Client: How does a binder cover a surface where aromatic rings sit among both positive and negative charges? That is the problem with this site on a bacterial putative restriction endonuclease domain-containing protein.

The target sequence is: MIQGEWTYEDYLNLPDDGCRYEIIEGILYMSNAPSFDHQYTVMEIAFNLKSFVNQNQLGYVLTAPFEIHLAEKTRPVQPDVFFIGAERGLLRGAKYFDGSPDLVVEVLSPSTRRFDQFTKFRAYEKAQVPEYWIADPKSRLVQVYTLENQEYVLLGDFMGDEVIESKVLAGLKIMADSLFNIGG

My starting minibinder, 68 residues long, is: MKELIKRVDERMDQLEDEVYFVEFLIIFGDKEDKENLKWLEETLQAKYDEEEVLFILRQALKEIERNQ

The two are predicted to dock like this:
């Protein structure tokens, strides 16, 4: 294994072992299977984003696994939830998306905390993903970052009965706590 | 200020390589060598702590730059 030299071709030869693999700047990252709490929040976010996006015919909301190719040495990444605008040319049957989604969400777990907070933060900022959500089921907090002058700036921390703000999805109405309330 | 942010980003990039290597040694190392495993885990935690401090510094430097 040569650090910093992982290619997409190398990725295609990885084992089908139930782990998620991502390549960022030539470095291979492996994630284990997620917890119930993680998947619950993924599904709540995906449902709310997809409902809004579909109602307004804005494009597509998907969840991992699905490959996003951000750059030659940063492919694939597999965000937990993402939104790609209709105008971006994602076609039926595509096996991956070449480019930066318009909005990306990562849902924290104990094993991926630093990865999502530091590694992916910098990767998505470099790729100029317009909006990045970090959702933490443990603290029941959603942080929303948006680009200002090519750098991520915190739009807000949202918890409890606060309504999550989005620049990319203007008019979105999600109460933060609803994403973490198992059983409603 | 851009120079300092660049240095921080370069160290954070180097840390990604170092973390990957230490994680590799933990995964493929001799699980029965408890002293070495403990040392590797402590080393990894120290690298995680450095990364967090650097990220905090990075964000602070960028905030200062934005406000100039």
């Amino acid at each position: 294994m040569i650090q910093g030299e992982w290619t997409y071709e190398d990725y295609l030869n990885l084992p089908d072992d139930g782990c998620r693999y991502e390549i960022i700047e030539g470095i291979l990252y492996m994630s284990n299977a997620p917890s119930f709490d993680h998947q619950y929040t993924v599904m709540e976010i995906a449902f709310n984003l997809k409902s809004f996006v579909n109602q307004n015919q804005l494009g597509y909301v998907l969840t991992a696994p699905f490959e996003i190719h951000l750059a030659e040495k940063t492919r694939p990444v597999q965000p937990d939830v993402f939104f790609i605008g209709a105008e971006r040319g994602l076609l039926r049957g595509a096996k991956y998306f070449d480019g930066s989604p318009d909005l990306v969400v990562e849902v924290l777990s104990p094993s991926t905390r630093r990865f999502d907070q530091f590694t992916k933060f910098r990767a998505y900022e470099k790729a100029q993903v317009p909006e990045y959500w970090i959702a933490d089921p443990k603290s029941r907090l959603v942080q929303v970052y948006t680009l200002e002058n090519q750098e991520y700036v915190l739009l807000g921390d949202f918890m409890g009965d606060e309504v999550i703000e989005s620049k990319v999805l203007a008019g979105l109405k999600i109460m933060a706590d609803s994403l973490f309330n198992i059983g409603g | 200020m851009k120079e300092l942010i660049k240095r921080v980003d370069e160290r954070m990039d180097q840390l990604e390589d170092e973390v990957y290597f230490v994680e590799f040694l933990i995964i493929f190392g001799d699980k029965e060598d408890k002293e070495n495993l403990k040392w590797l885990e402590e080393t990894l935690q120290a690298k995680y702590d450095e990364e967090e401090v650097l990220f905090i510094l990075r964000q602070a430097l960028k905030e200062i730059e934005r406000n100039q």

Consultant: Two binder helices face the site, and each side chain there has to balance burial against charge pairing. None of these binders has been made or assayed, so structures and outcomes alike are computed.

Client: Start with Glu51Arg. This glutamate, on the binder's second helix, pairs with target Arg114 and rests against Phe118. Is the edit favourable or unfavourable for binding?

Consultant: Strongly unfavourable, by prediction. The variant has no reliable bound position. Reversing the charge probably turns attraction to target Arg114 into repulsion.

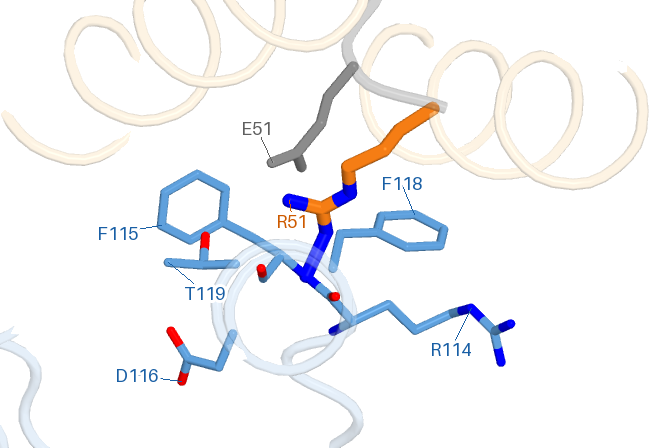
Glu51Arg near target Arg114, Phe115 and Phe118, with the old side chain gray, the new one orange and target residues blue. Here and below, any dashes link polar atoms that lie close in one sampled model; the text follows the consensus of the predictions, so the two can differ.

Client: Binder Lys62, on the same helix, forms salt bridges with target Glu125 and Glu151. Does Lys62Phe weaken the interaction?

Consultant: Yes, the predicted interaction is far weaker, and the binder's placement becomes uncertain. A phenyl ring likely leaves both acids without their partner.

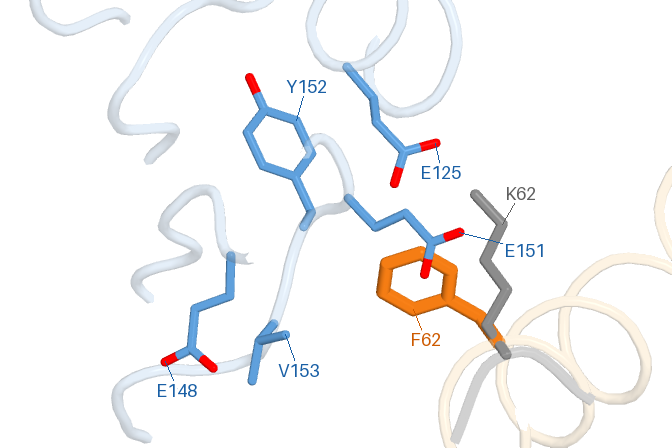
Lys62Phe, overlaid on the earlier design's pose, near target Glu125 and Glu151.

Client: Assume Val19Glu + Tyr48Gln is introduced. Val19, on the first helix, grazes target Arg114, while Tyr48, on the second, lies against it. Is binding predicted to drop?

Consultant: Yes, it is predicted to drop sharply, with no dependable docking. Swapping two largely nonpolar side chains for polar ones may cost packing, but their effects can't be separated.

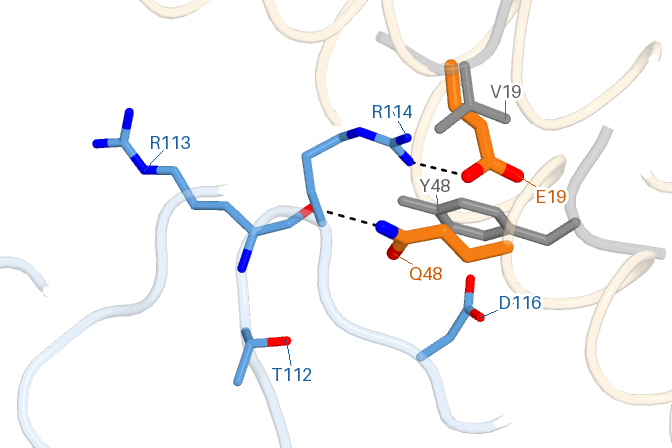
Val19Glu + Tyr48Gln beside target Arg113, Arg114 and Asp116.

Client: Binder Glu65, late in the second helix, sits close to target Glu151. In the model, does Glu65Arg tighten or loosen the complex?

Consultant: It tightens the modelled complex. Arg65 forms a salt bridge with target Glu151, presumably replacing repulsion with attraction. This variant becomes the working design.

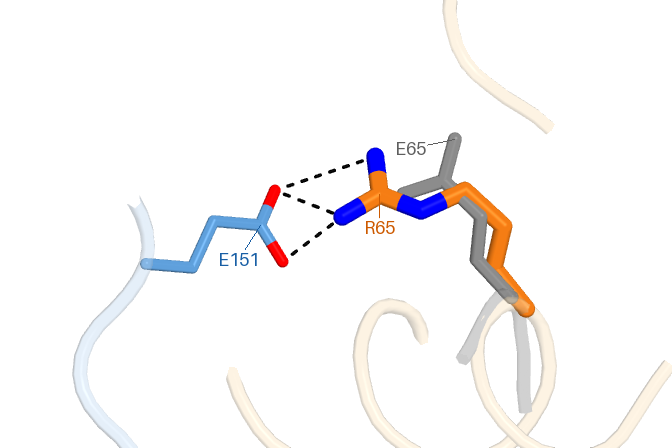
Glu65Arg beside target Glu151.

Client: Binder Phe21, on the first helix, only brushes target Gln3. Is binding diminished in the Phe21Met variant?

Consultant: No, predicted binding is about the same. Methionine makes no lasting contact, and there was apparently little to lose. Phe21 stays.

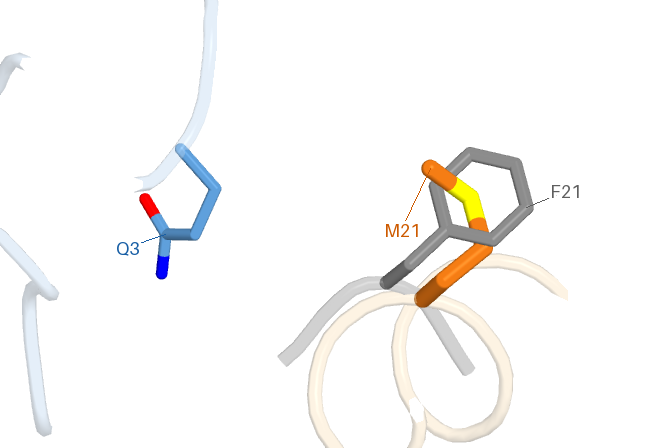
Phe21Met near target Gln3.

Client: In the working design, Glu51 rests on target Phe118 and Arg65 pairs with target Glu151. Is Glu51Tyr + Arg65Val worth synthesizing for tighter binding?

Consultant: Yes, likely worth it: predicted binding improves greatly, and both edits carry forward. Tyr51 lies against target Phe115 and Phe118 and hydrogen-bonds to Arg122, while Val65 has no stable contact. Binder Glu16 trades hydrogen bonds to target Tyr29 and Thr119 for packing against Phe115 and a salt bridge with Arg122. Covering the aromatic patch plausibly outweighs the lost bridge, though neither edit is isolated.

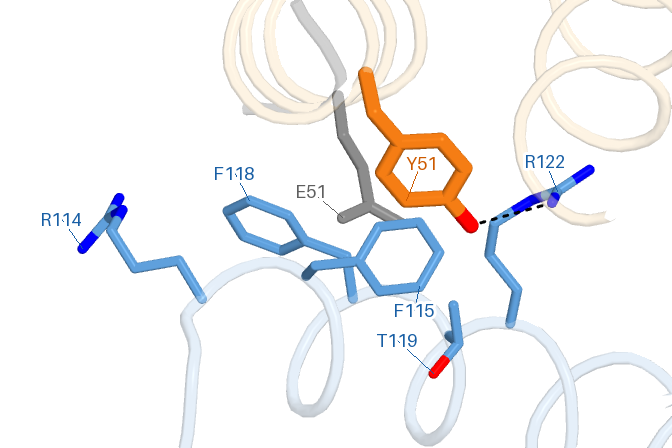
Glu51Tyr among target Phe115, Phe118 and Arg122.

Client: Binder Phe21 now sits against target Gln3. In this setting, is Phe21Met favourable or unfavourable?

Consultant: Neither; the prediction looks neutral. Methionine just skims target Met1 and Gln3, suggesting that the ring's contact is worth little. The working design is unchanged.

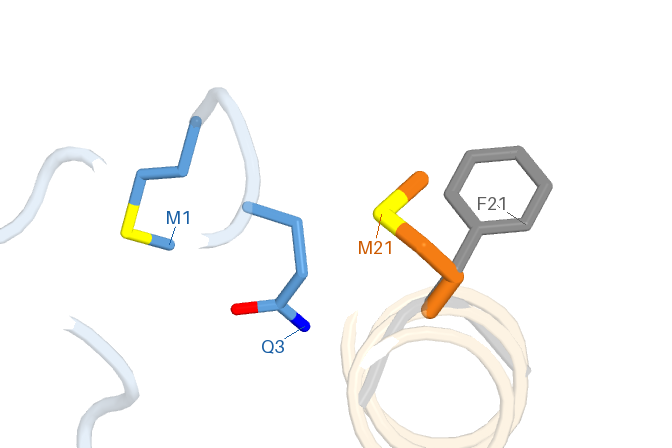
Phe21Met near target Met1 and Gln3.

Client: Binder Tyr20, on the first helix, contacts target Gln3, Trp6 and Ile27 and hydrogen-bonds to Trp6. Binder Tyr48 contacts target Arg113 and Phe115 and hydrogen-bonds to Arg113. Does Tyr20Phe + Tyr48Lys weaken the interaction?

Consultant: Yes, the model shows a large weakening. Phe20 still meets target Trp6 and Ile27 but lacks the hydrogen bond. Lys48 still meets target Phe115 but puts positive charge beside Arg113, and binder Glu52 loses its salt bridge to target Arg114. Either edit could be responsible.

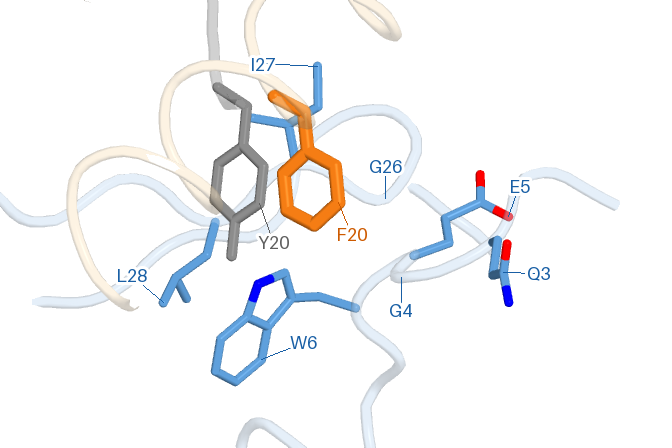
Tyr20Phe near target Gln3, Trp6 and Ile27.

Client: Binder Phe55, midway along the second helix, nestles against target Phe118, Phe121 and Arg122. With Phe55Tyr, is binding predicted to drop?

Consultant: Yes, predicted to drop steeply, and no trustworthy arrangement emerges. The added hydroxyl may lack room or a hydrogen-bonding partner there.

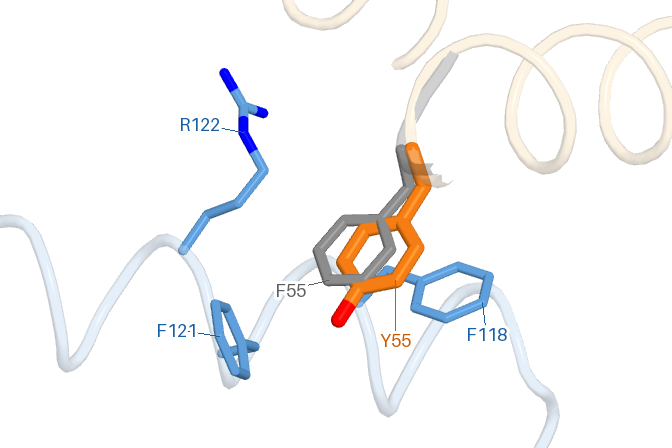
Phe55Tyr, overlaid on the earlier design's pose, among target Phe118, Phe121 and Arg122.

Client: On the binder's first helix, Asp9 holds target Arg122 through a salt bridge and a backbone hydrogen bond, and Phe21 leans on target Gln3. Does Asp9Ser + Phe21Ala tighten or loosen the complex?

Consultant: It loosens the modelled complex. Ser9 hardly reaches target Arg122, Ala21 has no persistent contact, and binder Tyr20 loses its hydrogen bond to target Trp6. The missing charge pair is a plausible cause, but this round alone can't establish that.

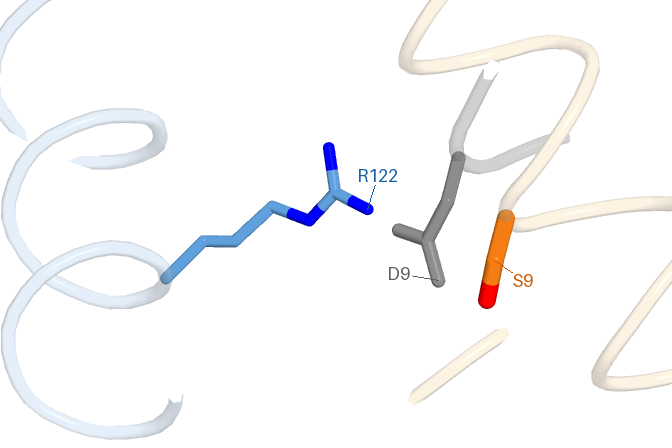
Asp9Ser beside target Arg122.

Client: Binder Glu23, further along that helix, forms a salt bridge with target Arg113. Is binding diminished with Glu23Gln?

Consultant: Yes, predicted binding is diminished. Glutamine keeps no regular contact with the target. Since it is about the size of glutamate, the charge is probably what matters.

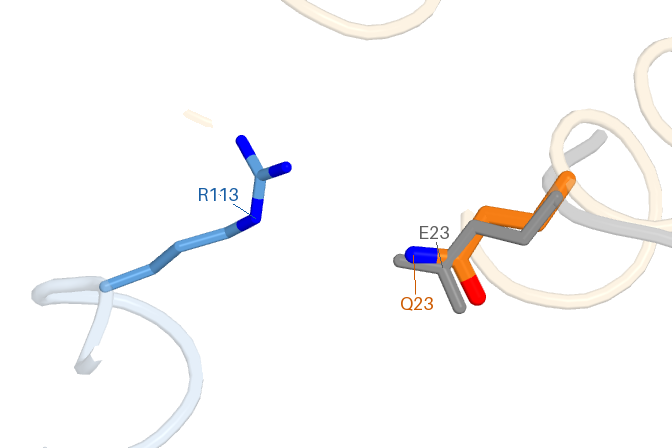
Glu23Gln beside target Arg113.

Client: Binder Tyr48 still lies against target Arg113 and Phe115, with a hydrogen bond to the arginine. Is Tyr48Met worth making if I want tighter binding?

Consultant: Yes, probably; binding is predicted to improve, and Met48 joins the working design. It keeps both packing contacts without the hydrogen bond. A flexible, uncharged chain may fit better, though the contacts alone don't explain the gain.

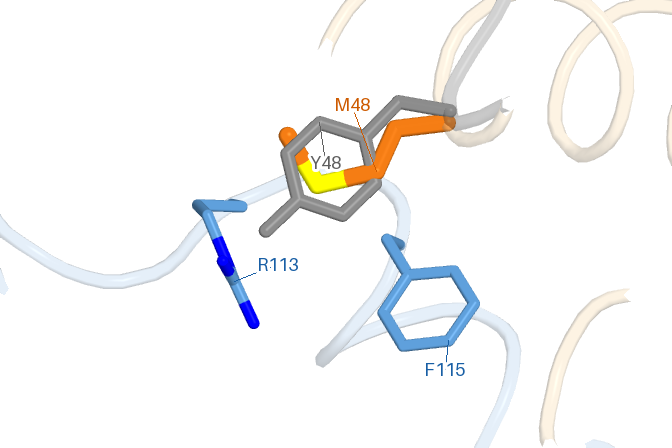
Tyr48Met against target Arg113 and Phe115.

Client: Return to binder Phe55, seated against target Phe118, Phe121 and Arg122. Is Phe55Leu favourable or unfavourable?

Consultant: Very unfavourable in the prediction, which can't place the binder with confidence. Leucine is hydrophobic but smaller and not flat. Together with the tyrosine result, this suggests that the spot needs a plain aromatic ring.

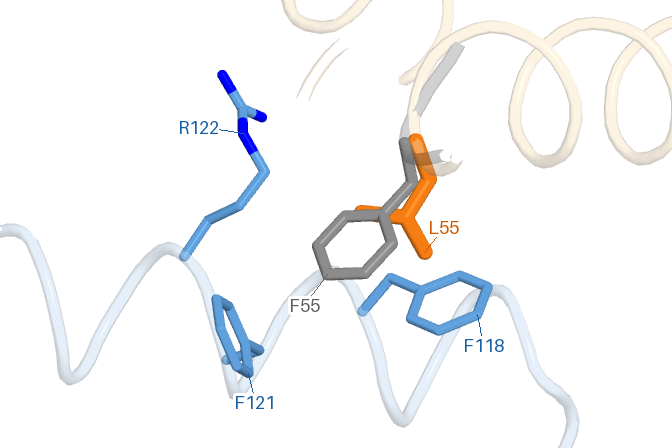
Phe55Leu, overlaid on the earlier design's pose, among target Phe118, Phe121 and Arg122.

Client: Binder Phe21 now grazes target Gln3, and binder Met48 rests on target Arg113 and Phe115. Does Phe21Met + Met48Lys weaken the interaction?

Consultant: Yes, the computed interaction is much weaker. Met21 settles against target Gln3, while Lys48 keeps contact with target Phe115 but brings its charge near Arg113. Binder Glu23 and Glu52 lose their bridges to target Arg113 and Arg114. Phe21Met alone looks neutral in earlier rounds, so repulsion from the lysine is the likely cause.

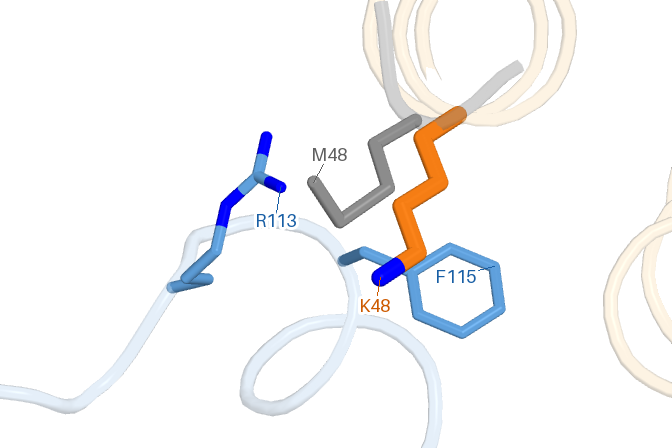
Met48Lys near target Arg113 and Phe115.

Client: Suppose Phe21Ala is introduced alone, removing the ring that brushes target Gln3. Is binding predicted to drop?

Consultant: No, it is predicted to stay level, and the working design keeps Phe21. Alanine also brushes target Gln3. That points to Asp9Ser as the costly half of the earlier pair, although the background differs slightly.

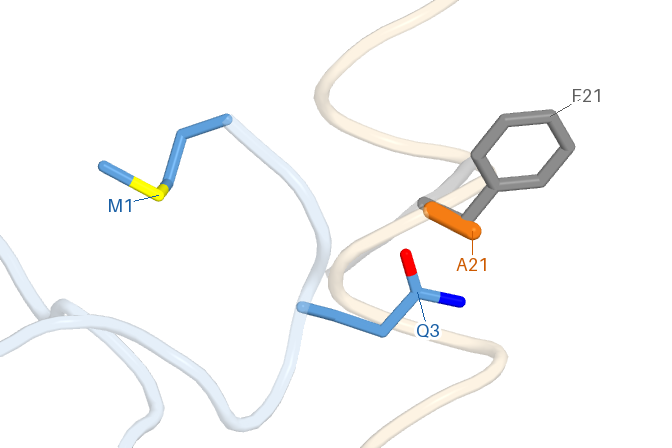
Phe21Ala near target Met1 and Gln3.

Client: Binder Glu52, on the second helix, lies against target Arg114 and Phe118 and forms a salt bridge with the arginine. Does Glu52Gly tighten or loosen the complex?

Consultant: It loosens it in the model. Glycine retains only a faint touch on target Phe118, and binder Tyr20 makes new contacts but loses its hydrogen bond to target Trp6. The lost bridge and packing probably matter, and glycine may also destabilize the helix.

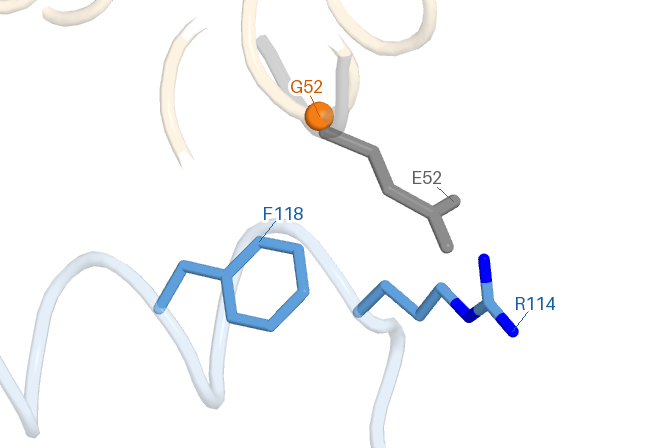
Glu52Gly near target Arg114 and Phe118.

Client: Binder Tyr20 hydrogen-bonds to target Trp6 and rests on Ile27, while Leu44, on the binder's second helix, just reaches target Arg113. Is binding diminished with Tyr20Leu + Leu44Arg?

Consultant: Yes, it is expected to be greatly diminished. Leu20 keeps contact with target Ile27 but can't make the hydrogen bond, and Arg44 places positive charge near target Arg113. Either or both may contribute.

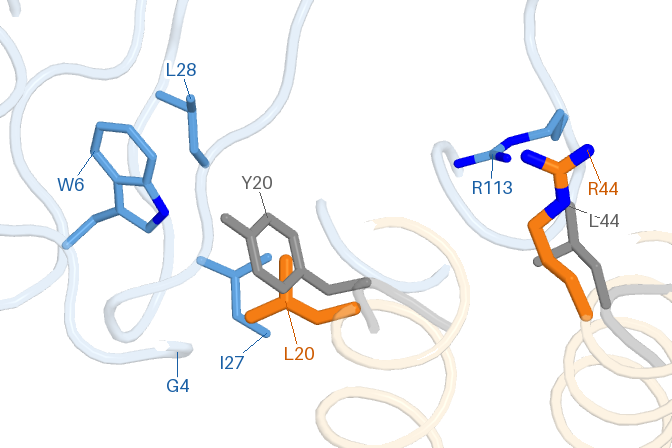
Tyr20Leu + Leu44Arg near target Trp6, Ile27 and Arg113.

Client: Which design ranks highest overall?

Consultant: The one carrying Tyr48Met + Glu51Tyr + Glu65Val relative to the start. It is predicted to bind far better than the starting design, and its interface is modelled with confidence.

Its sequence is: MKELIKRVDERMDQLEDEVYFVEFLIIFGDKEDKENLKWLEETLQAKMDEYEVLFILRQALKEIVRNQ

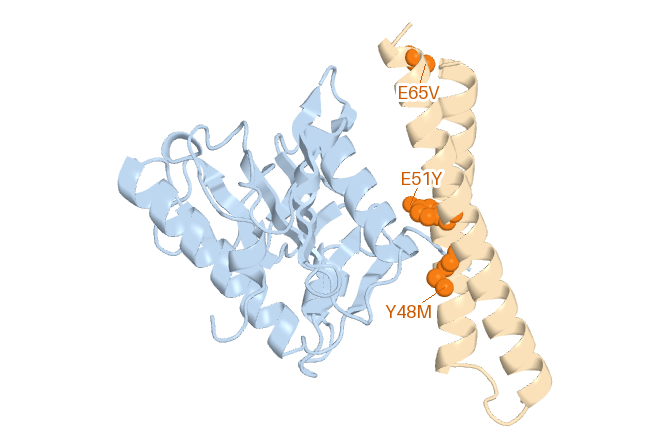
The whole final complex, with the target pale blue, the binder pale orange and the side chains that differ from the start as orange spheres.

Client: So what does this target want from a binder?

Consultant: The predictions favour an uncharged core over target Phe115, Phe118 and Phe121. On the binder, that means phenylalanine at 55, methionine at 48 and tyrosine at 51, although the tyrosine's benefit is seen only alongside Val65.

Around that core, they favour complementary charges: binder Asp9, Asp13 and Glu16 for target Arg122, binder Glu23 for target Arg113, binder Glu52 for target Arg114, and binder Lys62 for target Glu125 and Glu151. Binder Tyr20 looks worth keeping for its hydrogen bond to target Trp6, though it is never edited alone. Binder position 21 tolerates methionine or alanine, and position 65 seems not to need a salt bridge.

They argue against positive charge near target Arg113 and Arg114, an acid beside target Glu151, removing the charges at binder positions 9, 23, 52 or 62, and even conservative replacements for binder Phe55.